# Mutating a minibinder against a Nocardia single-stranded DNA-binding protein

The target is single-stranded DNA-binding protein from Nocardia.

Target sequence: MQTSQVKGFIIGEVNLGFTPKGLAYCHFPVAFSQSVKNKNTDEWEKTKNVVLNATAWGDLAEFIGEKFEKFTEIELSGIVYEDTYTGNDGEERKSLKIDVRTVSGPLPKRGGGSSNGGWDV

Starting minibinder: QSEAMRAFIMTLDALASMDNFEEIRRDSRRDMREIAEKFGLSDEEKAELYNGYREFIERMERKFANQ

Computed backbone of the complex, before any changes:
Amino acid sequence: MQTSQVKGFIIGEVNLGFTPKGLAYCHFPVAFSQSVKNKNTDEWEKTKNVVLNATAWGDLAEFIGEKFEKFTEIELSGIVYEDTYTGNDGEERKSLKIDVRTVSGPLPKRGGGSSNGGWDV
Amino acid sequence: QSEAMRAFIMTLDALASMDNFEEIRRDSRRDMREIAEKFGLSDEEKAELYNGYREFIERMERKFANQ
């Protein structure tokens, strides 16, 4: 199965939870954009803003929930797929998801705007 | 641009693809408030954020009025 590497921006809450058996998981929406070159002007243009609904498991989920928060950049890799579900209004909707396999790059330097933004790594 | 304004622009770009104007309005206002709090914005910086929010909402309102 092919993984995708993305550098994105967390645009929603990082929701950390635990299954009844104690396995950690987290969910968060991550946005990223791509640029393409305009053939007519030879200038780069922003063309897409894609949102992936990310899920991570286990120690990785706890790490993400501890070190990352809404409105921070994150570099991650994982398996991207599309899911279809029925909304409360009965309409079918599609969701792009990523099952996170790795988090990479520099850790964010800010915590929730407070006194101690230190990362222990 | 400040990191707060950059964060706000990223969230607005993502919200602009939604298909429900009331949800866009609700979520963009919530995100504006949360960004102002997270980055500890001054009153002047909050006003700049609000102007960006207002312009975005006016643009979205026109978009959905033409559908």

All structures and binding outcomes here are computed predictions, not laboratory measurements.

Variant 1. R6L replaces a charged side chain in binder helix 1 with a hydrophobic one. The template, meaning the best design so far, is the starting sequence, which has no reliably modelled placement on the target, so R6 has no assignable partner. Predicted affinity is about the same. The placement stays uncertain, and the mutation is dropped.

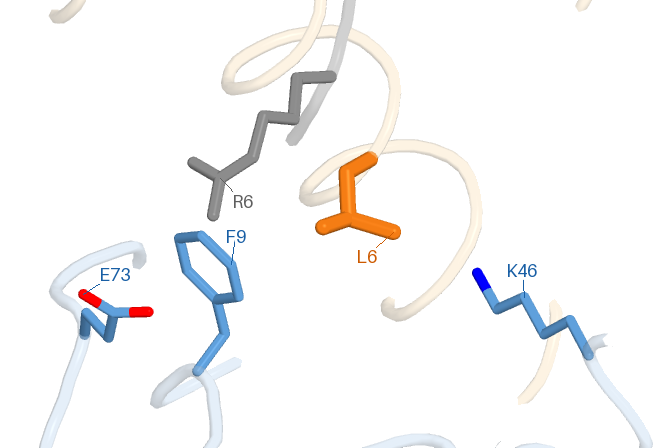
R6L near target F9, K46 and E73, with the old side chain gray, the new one orange and target residues blue. Each close-up shows one of several predicted models, with close polar atoms joined by dashes; the text follows the consensus of the predictions, so the two can differ.

Variant 2. I35L changes the branching of a hydrophobic side chain in helix 2, whose contacts are likewise unknown. The swap is predicted to be harmless. It brings no dependable docking either, and the template keeps I35.

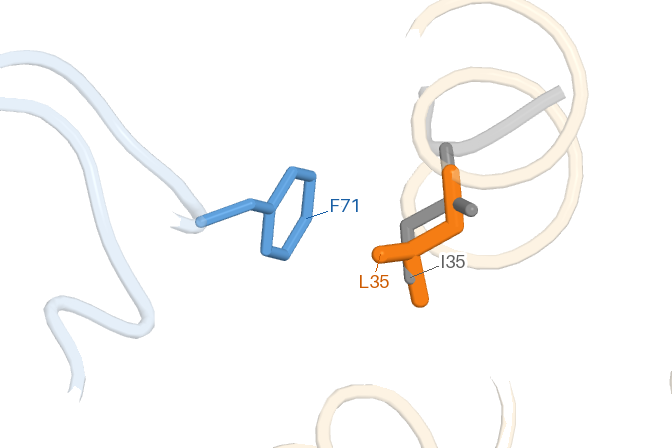
I35L with target F71.

Variant 3. A7E+K38N adds an acid to helix 1 and removes a base from helix 2, at positions with no established contacts. The pair is inferior by the score and is discarded. With the complex still uncertain, neither mutation can be singled out.

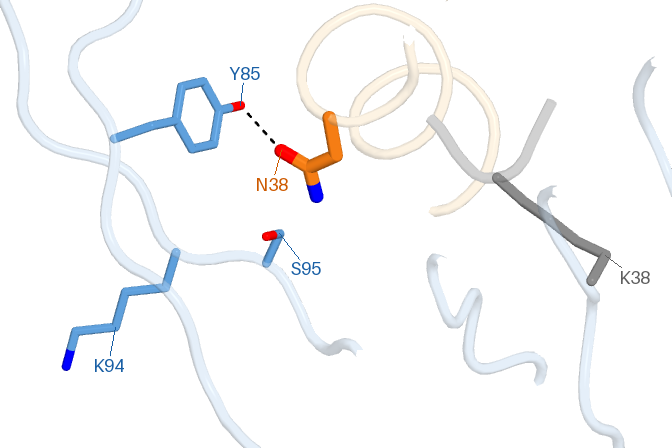
K38N with target Y85, K94 and S95, the old binder superimposed on the new pose.

Variant 4. A14H puts a ring in place of a helix 1 methyl group with no known partner. Predicted affinity hardly moves. H14 rests against target I11 and V51, but defined contacts do not by themselves improve a design, and the template is unchanged.

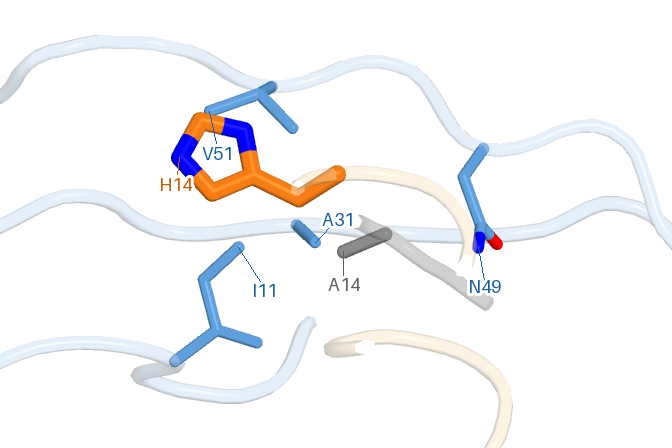
A14H with target I11, A31, N49 and V51.

Variant 5. K38Q substitutes a neutral amide for the helix 2 lysine, whose partners remain undefined. The variant is level with the template by the score and is not adopted. Q38 lies against target E69 and F71 and hydrogen-bonds to the backbone of target K70, without a net predicted gain.

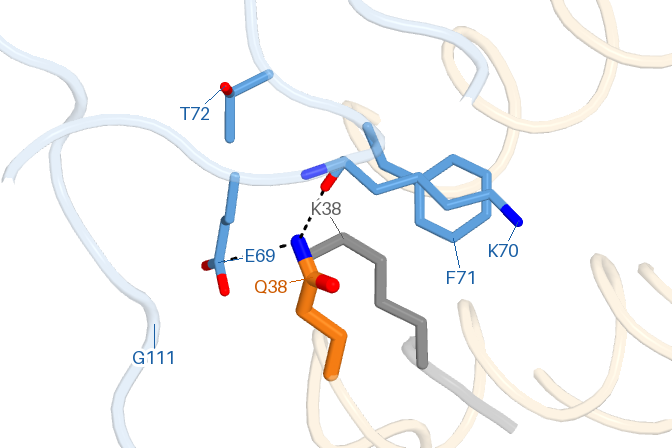
K38Q with target E69, K70, F71, T72 and G111.

Variant 6. R6L+D31N repeats the first mutation and neutralizes an acid in helix 2; neither old residue has reliable contacts. The combination is predicted to weaken binding and is dropped. No trustworthy placement emerges. Since R6L alone made little difference, suspicion falls on D31N, though the two could act together.

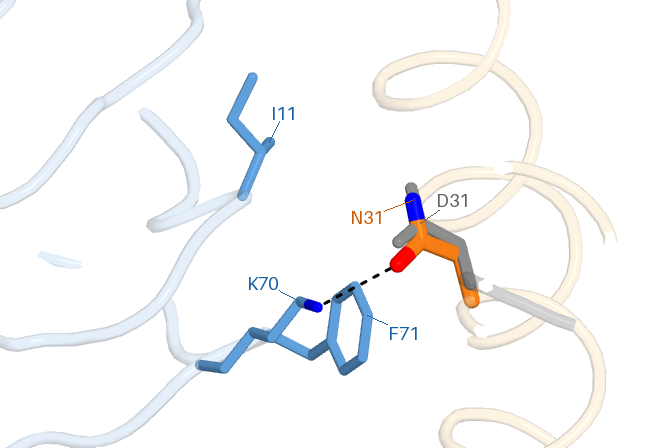
D31N with target I11, K70 and F71.

Variant 7. E34I trades another helix 2 acid, also without assigned partners, for a branched hydrocarbon. Predicted affinity is lower, so E34 stays. The docking is too uncertain to show why.

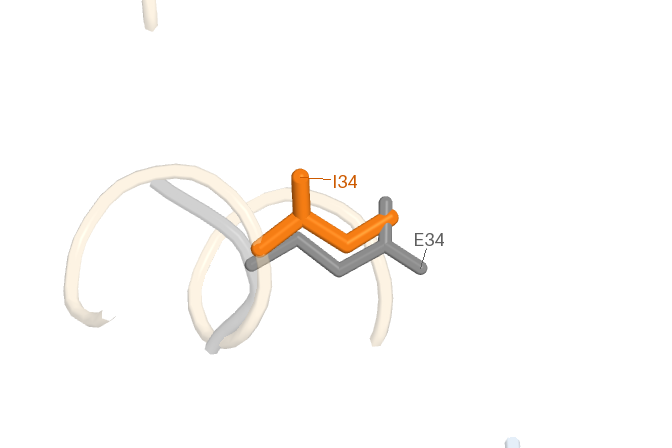
E34I, the old binder superimposed on the new pose, with no target residue close enough to draw.

Variant 8. D13E lengthens a helix 1 acid that has no defined contact. The mutation is predicted to be harmless but offers no gain, and is left out. The new glutamate only grazes target N49, so extra reach appears to achieve little.

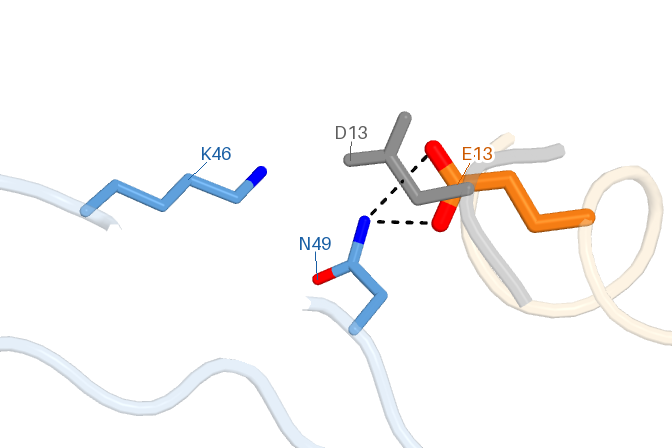
D13E with target K46 and N49.

Variant 9. D13N+S17M neutralizes that same acid and replaces a serine one turn along, also of unknown contacts, with methionine. This variant is superior by the score and becomes the template. N13 settles against target N49, while M17 brushes target V51. An amide may suit the neighboring asparagine, and methionine offers nonpolar surface to the strand, but neither mutation is tested alone.

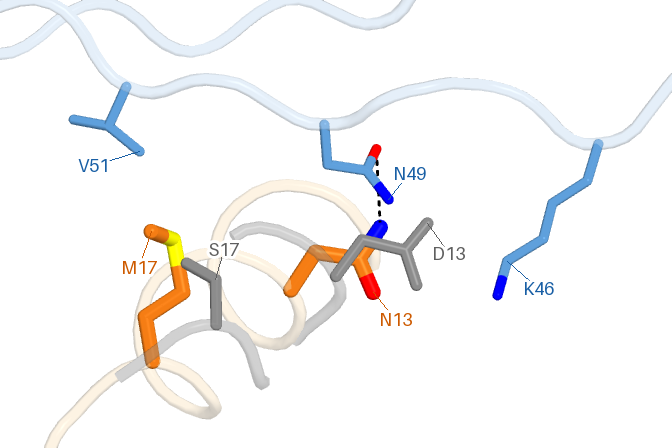
D13N+S17M with target K46, N49 and V51.

Variant 10. R30E reverses a helix 2 charge that, in the new template, sits close to the likewise positive target K70. The reversal is predicted to be harmful and is rejected. E30 finds no lasting partner, and binder R33 loses its contact with target V121. Relieving an apparent repulsion does not pay here, perhaps because the arginine helps position the helix.

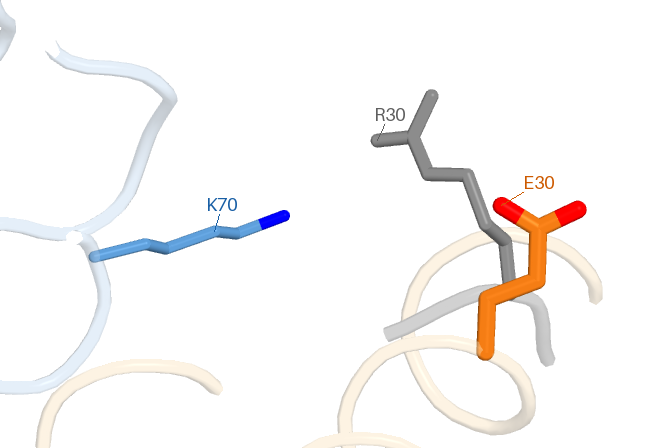
R30E with target K70.

Variant 11. E34K reverses a helix 2 acid that forms a salt bridge with target K70, touches target F71 and lies near the negative target E13. Predicted affinity falls, and the template stands. K34 still touches F71 but swaps the electrostatics, pairing with E13 and facing the like charge of K70. Together with E34I, this suggests that the bridge to K70 is the more valuable one.

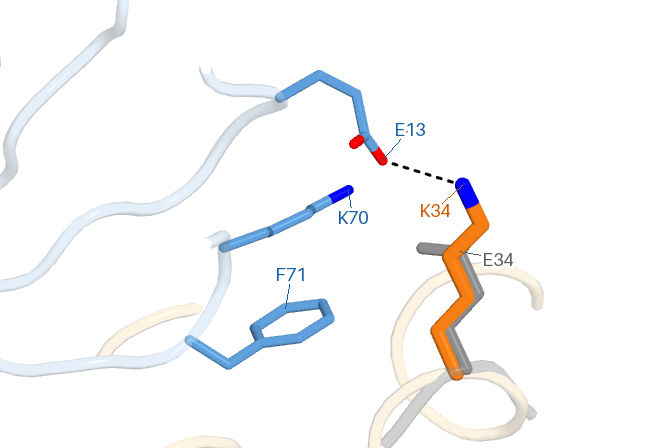
E34K with target E13, K70 and F71.

Variant 12. R30W places a large aromatic ring where the arginine approaches target K70. The variant is inferior by the score and is set aside. Its placement becomes unreliable. Both replacements of R30 remove the like charge and both lose ground, which the arginine's target contacts do not explain.

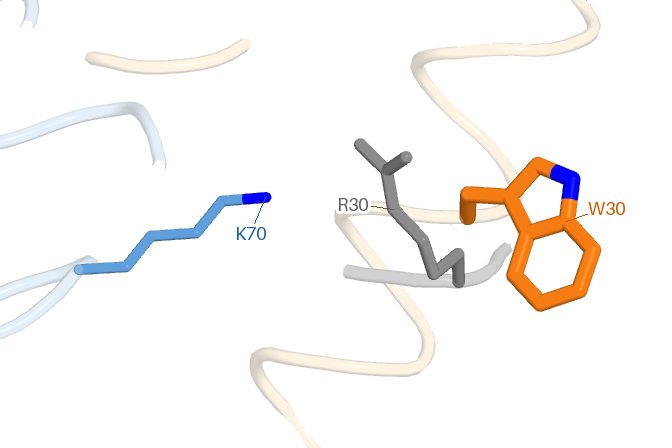
R30W with target K70.

Variant 13. I35F enlarges the helix 2 residue that leans on target F71. Predicted affinity is far lower, so I35 is retained. The model can no longer dock the binder with confidence. Leucine was tolerated, albeit in the poorly placed starting design, so the rigid ring may simply be too bulky here.

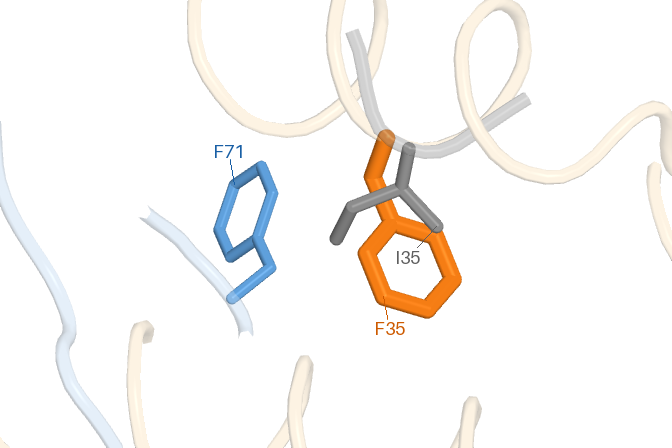
I35F with target F71.

Variant 14. M32R introduces a charge where a helix 2 methionine nestles against W119 and V121 in the target's tail. It is predicted to weaken binding greatly and is discarded. The binder again loses its defined position, probably because a strongly hydrated guanidinium group is a poor partner for these hydrophobic side chains.

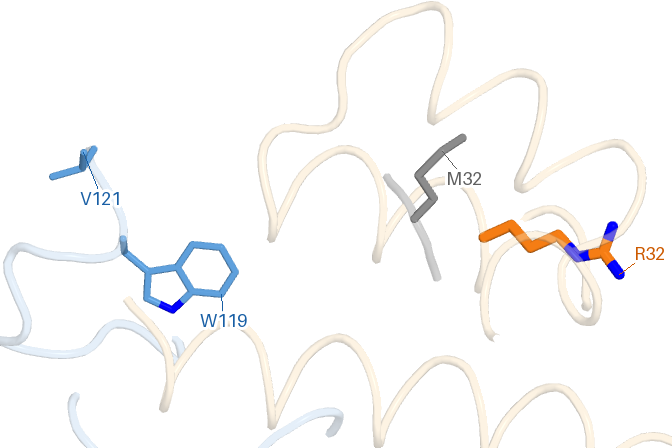
M32R with target W119 and V121.

Variant 15. E3T shortens and neutralizes a residue at the start of helix 1 that makes no persistent target contact. Predicted affinity is much higher, and the mutation joins D13N+S17M in the template. T3 now touches target F9, and so does binder R6. A small, partly nonpolar side chain plausibly lets this end of the helix approach the aromatic ring more easily than a charged one does.

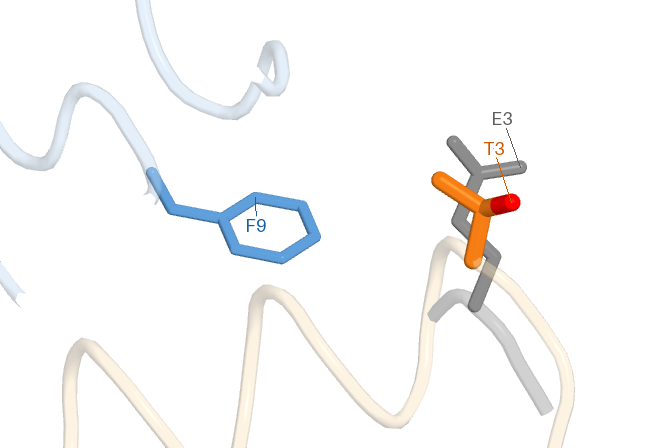
E3T with target F9.

Variant 16. E37K+K38R changes adjacent residues in helix 2. E37 skims target G113 and S115; K38 touches target E69 and F71, forms a salt bridge with E69 and makes a backbone-to-backbone hydrogen bond with target G112. The pair is far inferior by the score and is not kept. K37 has no stable partner. R38 retains F71 and bridges to target E13 as well as E69, but the G112 bond disappears, as do the contacts of binder T3 with target F9 and binder T11 with target F71. Helix 1 seems to be displaced, although either mutation could be responsible.

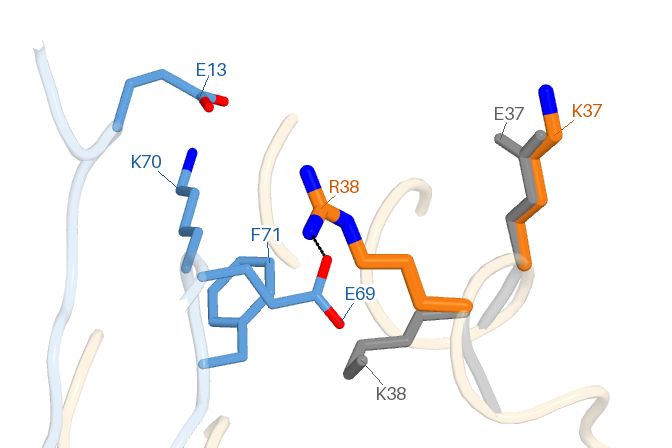
E37K+K38R with target E13, E69, K70 and F71, the old binder superimposed on the new pose.

Variant 17. M10A trims a helix 1 methionine that spreads over target F9, A31, F32 and S33. The mutation is predicted to be helpful and enters the template. A10 touches only F9, so the lost contacts do not account for the gain. Alanine favors helices, and its small size may let this one sit more comfortably on the strands.

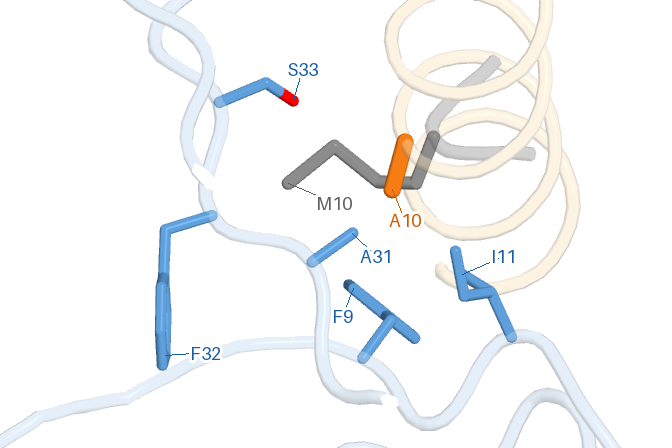
M10A with target F9, I11, A31, F32 and S33.

Variant 18. A7M+A10K enlarges two helix 1 alanines: A7 touches target F9 and F71, and A10 touches F9. Predicted affinity drops sharply, and both alanines stay. The new residues keep the same partners, but binder M17 loses the contact it has by now made with target N49. Added bulk or the lysine's charge may disturb the seating of the helix; the two mutations cannot be separated.

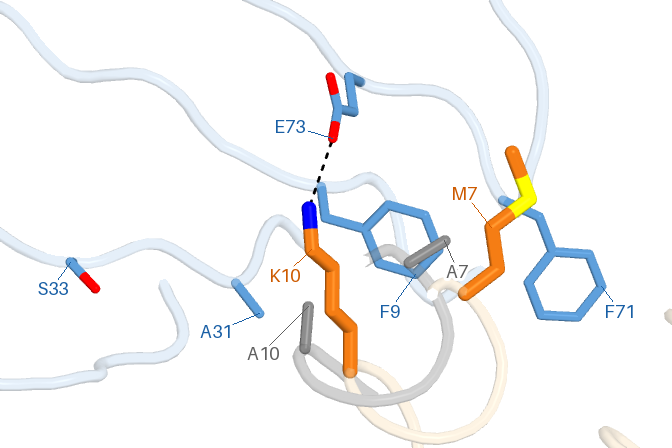
A7M+A10K with target F9, A31, S33, F71 and E73.

The best design is variant 17, which carries E3T+M10A+D13N+S17M. It is far superior to the start by the score, and its interface is predicted with confidence.

Final minibinder: QSTAMRAFIATLNALAMMDNFEEIRRDSRRDMREIAEKFGLSDEEKAELYNGYREFIERMERKFANQ

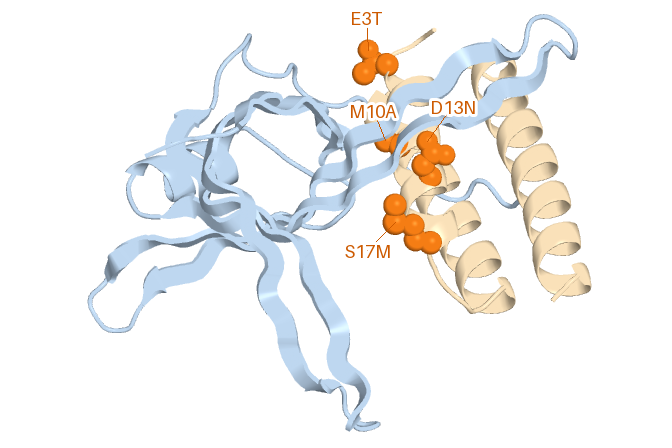
The final complex, with the target pale blue, the binder pale orange and side chains that differ from the start as orange spheres.

The predictions favor a binder that covers the target's aromatic residues without crowding them. On helix 1, that means small, uncharged T3, A7 and A10 against target F9, with T11 on target I11 and F71. Binder R6 also touches F9 and pairs with target E73. Farther along, N13 hydrogen-bonds to target N49 and M17 rests against it, though these two are supported only as a pair.

On helix 2, the models favor aliphatic I35 against target F71 and hydrophobic M32 against target W119 and V121, a tail also held by binder R29, R33, A36, K46 and Y50. Charges complement the target's loop: binder D31 and E34 pair with target K70, and binder K38 with target E69. R30 is best kept despite its nearby like charge.

The changes to avoid, by these predictions, are a ring at binder position 35, arginine at 32, loss of the acid at 34, and the combinations A7M+A10K and E37K+K38R. Extra contacts or salt bridges are no guarantee of higher predicted affinity on this surface.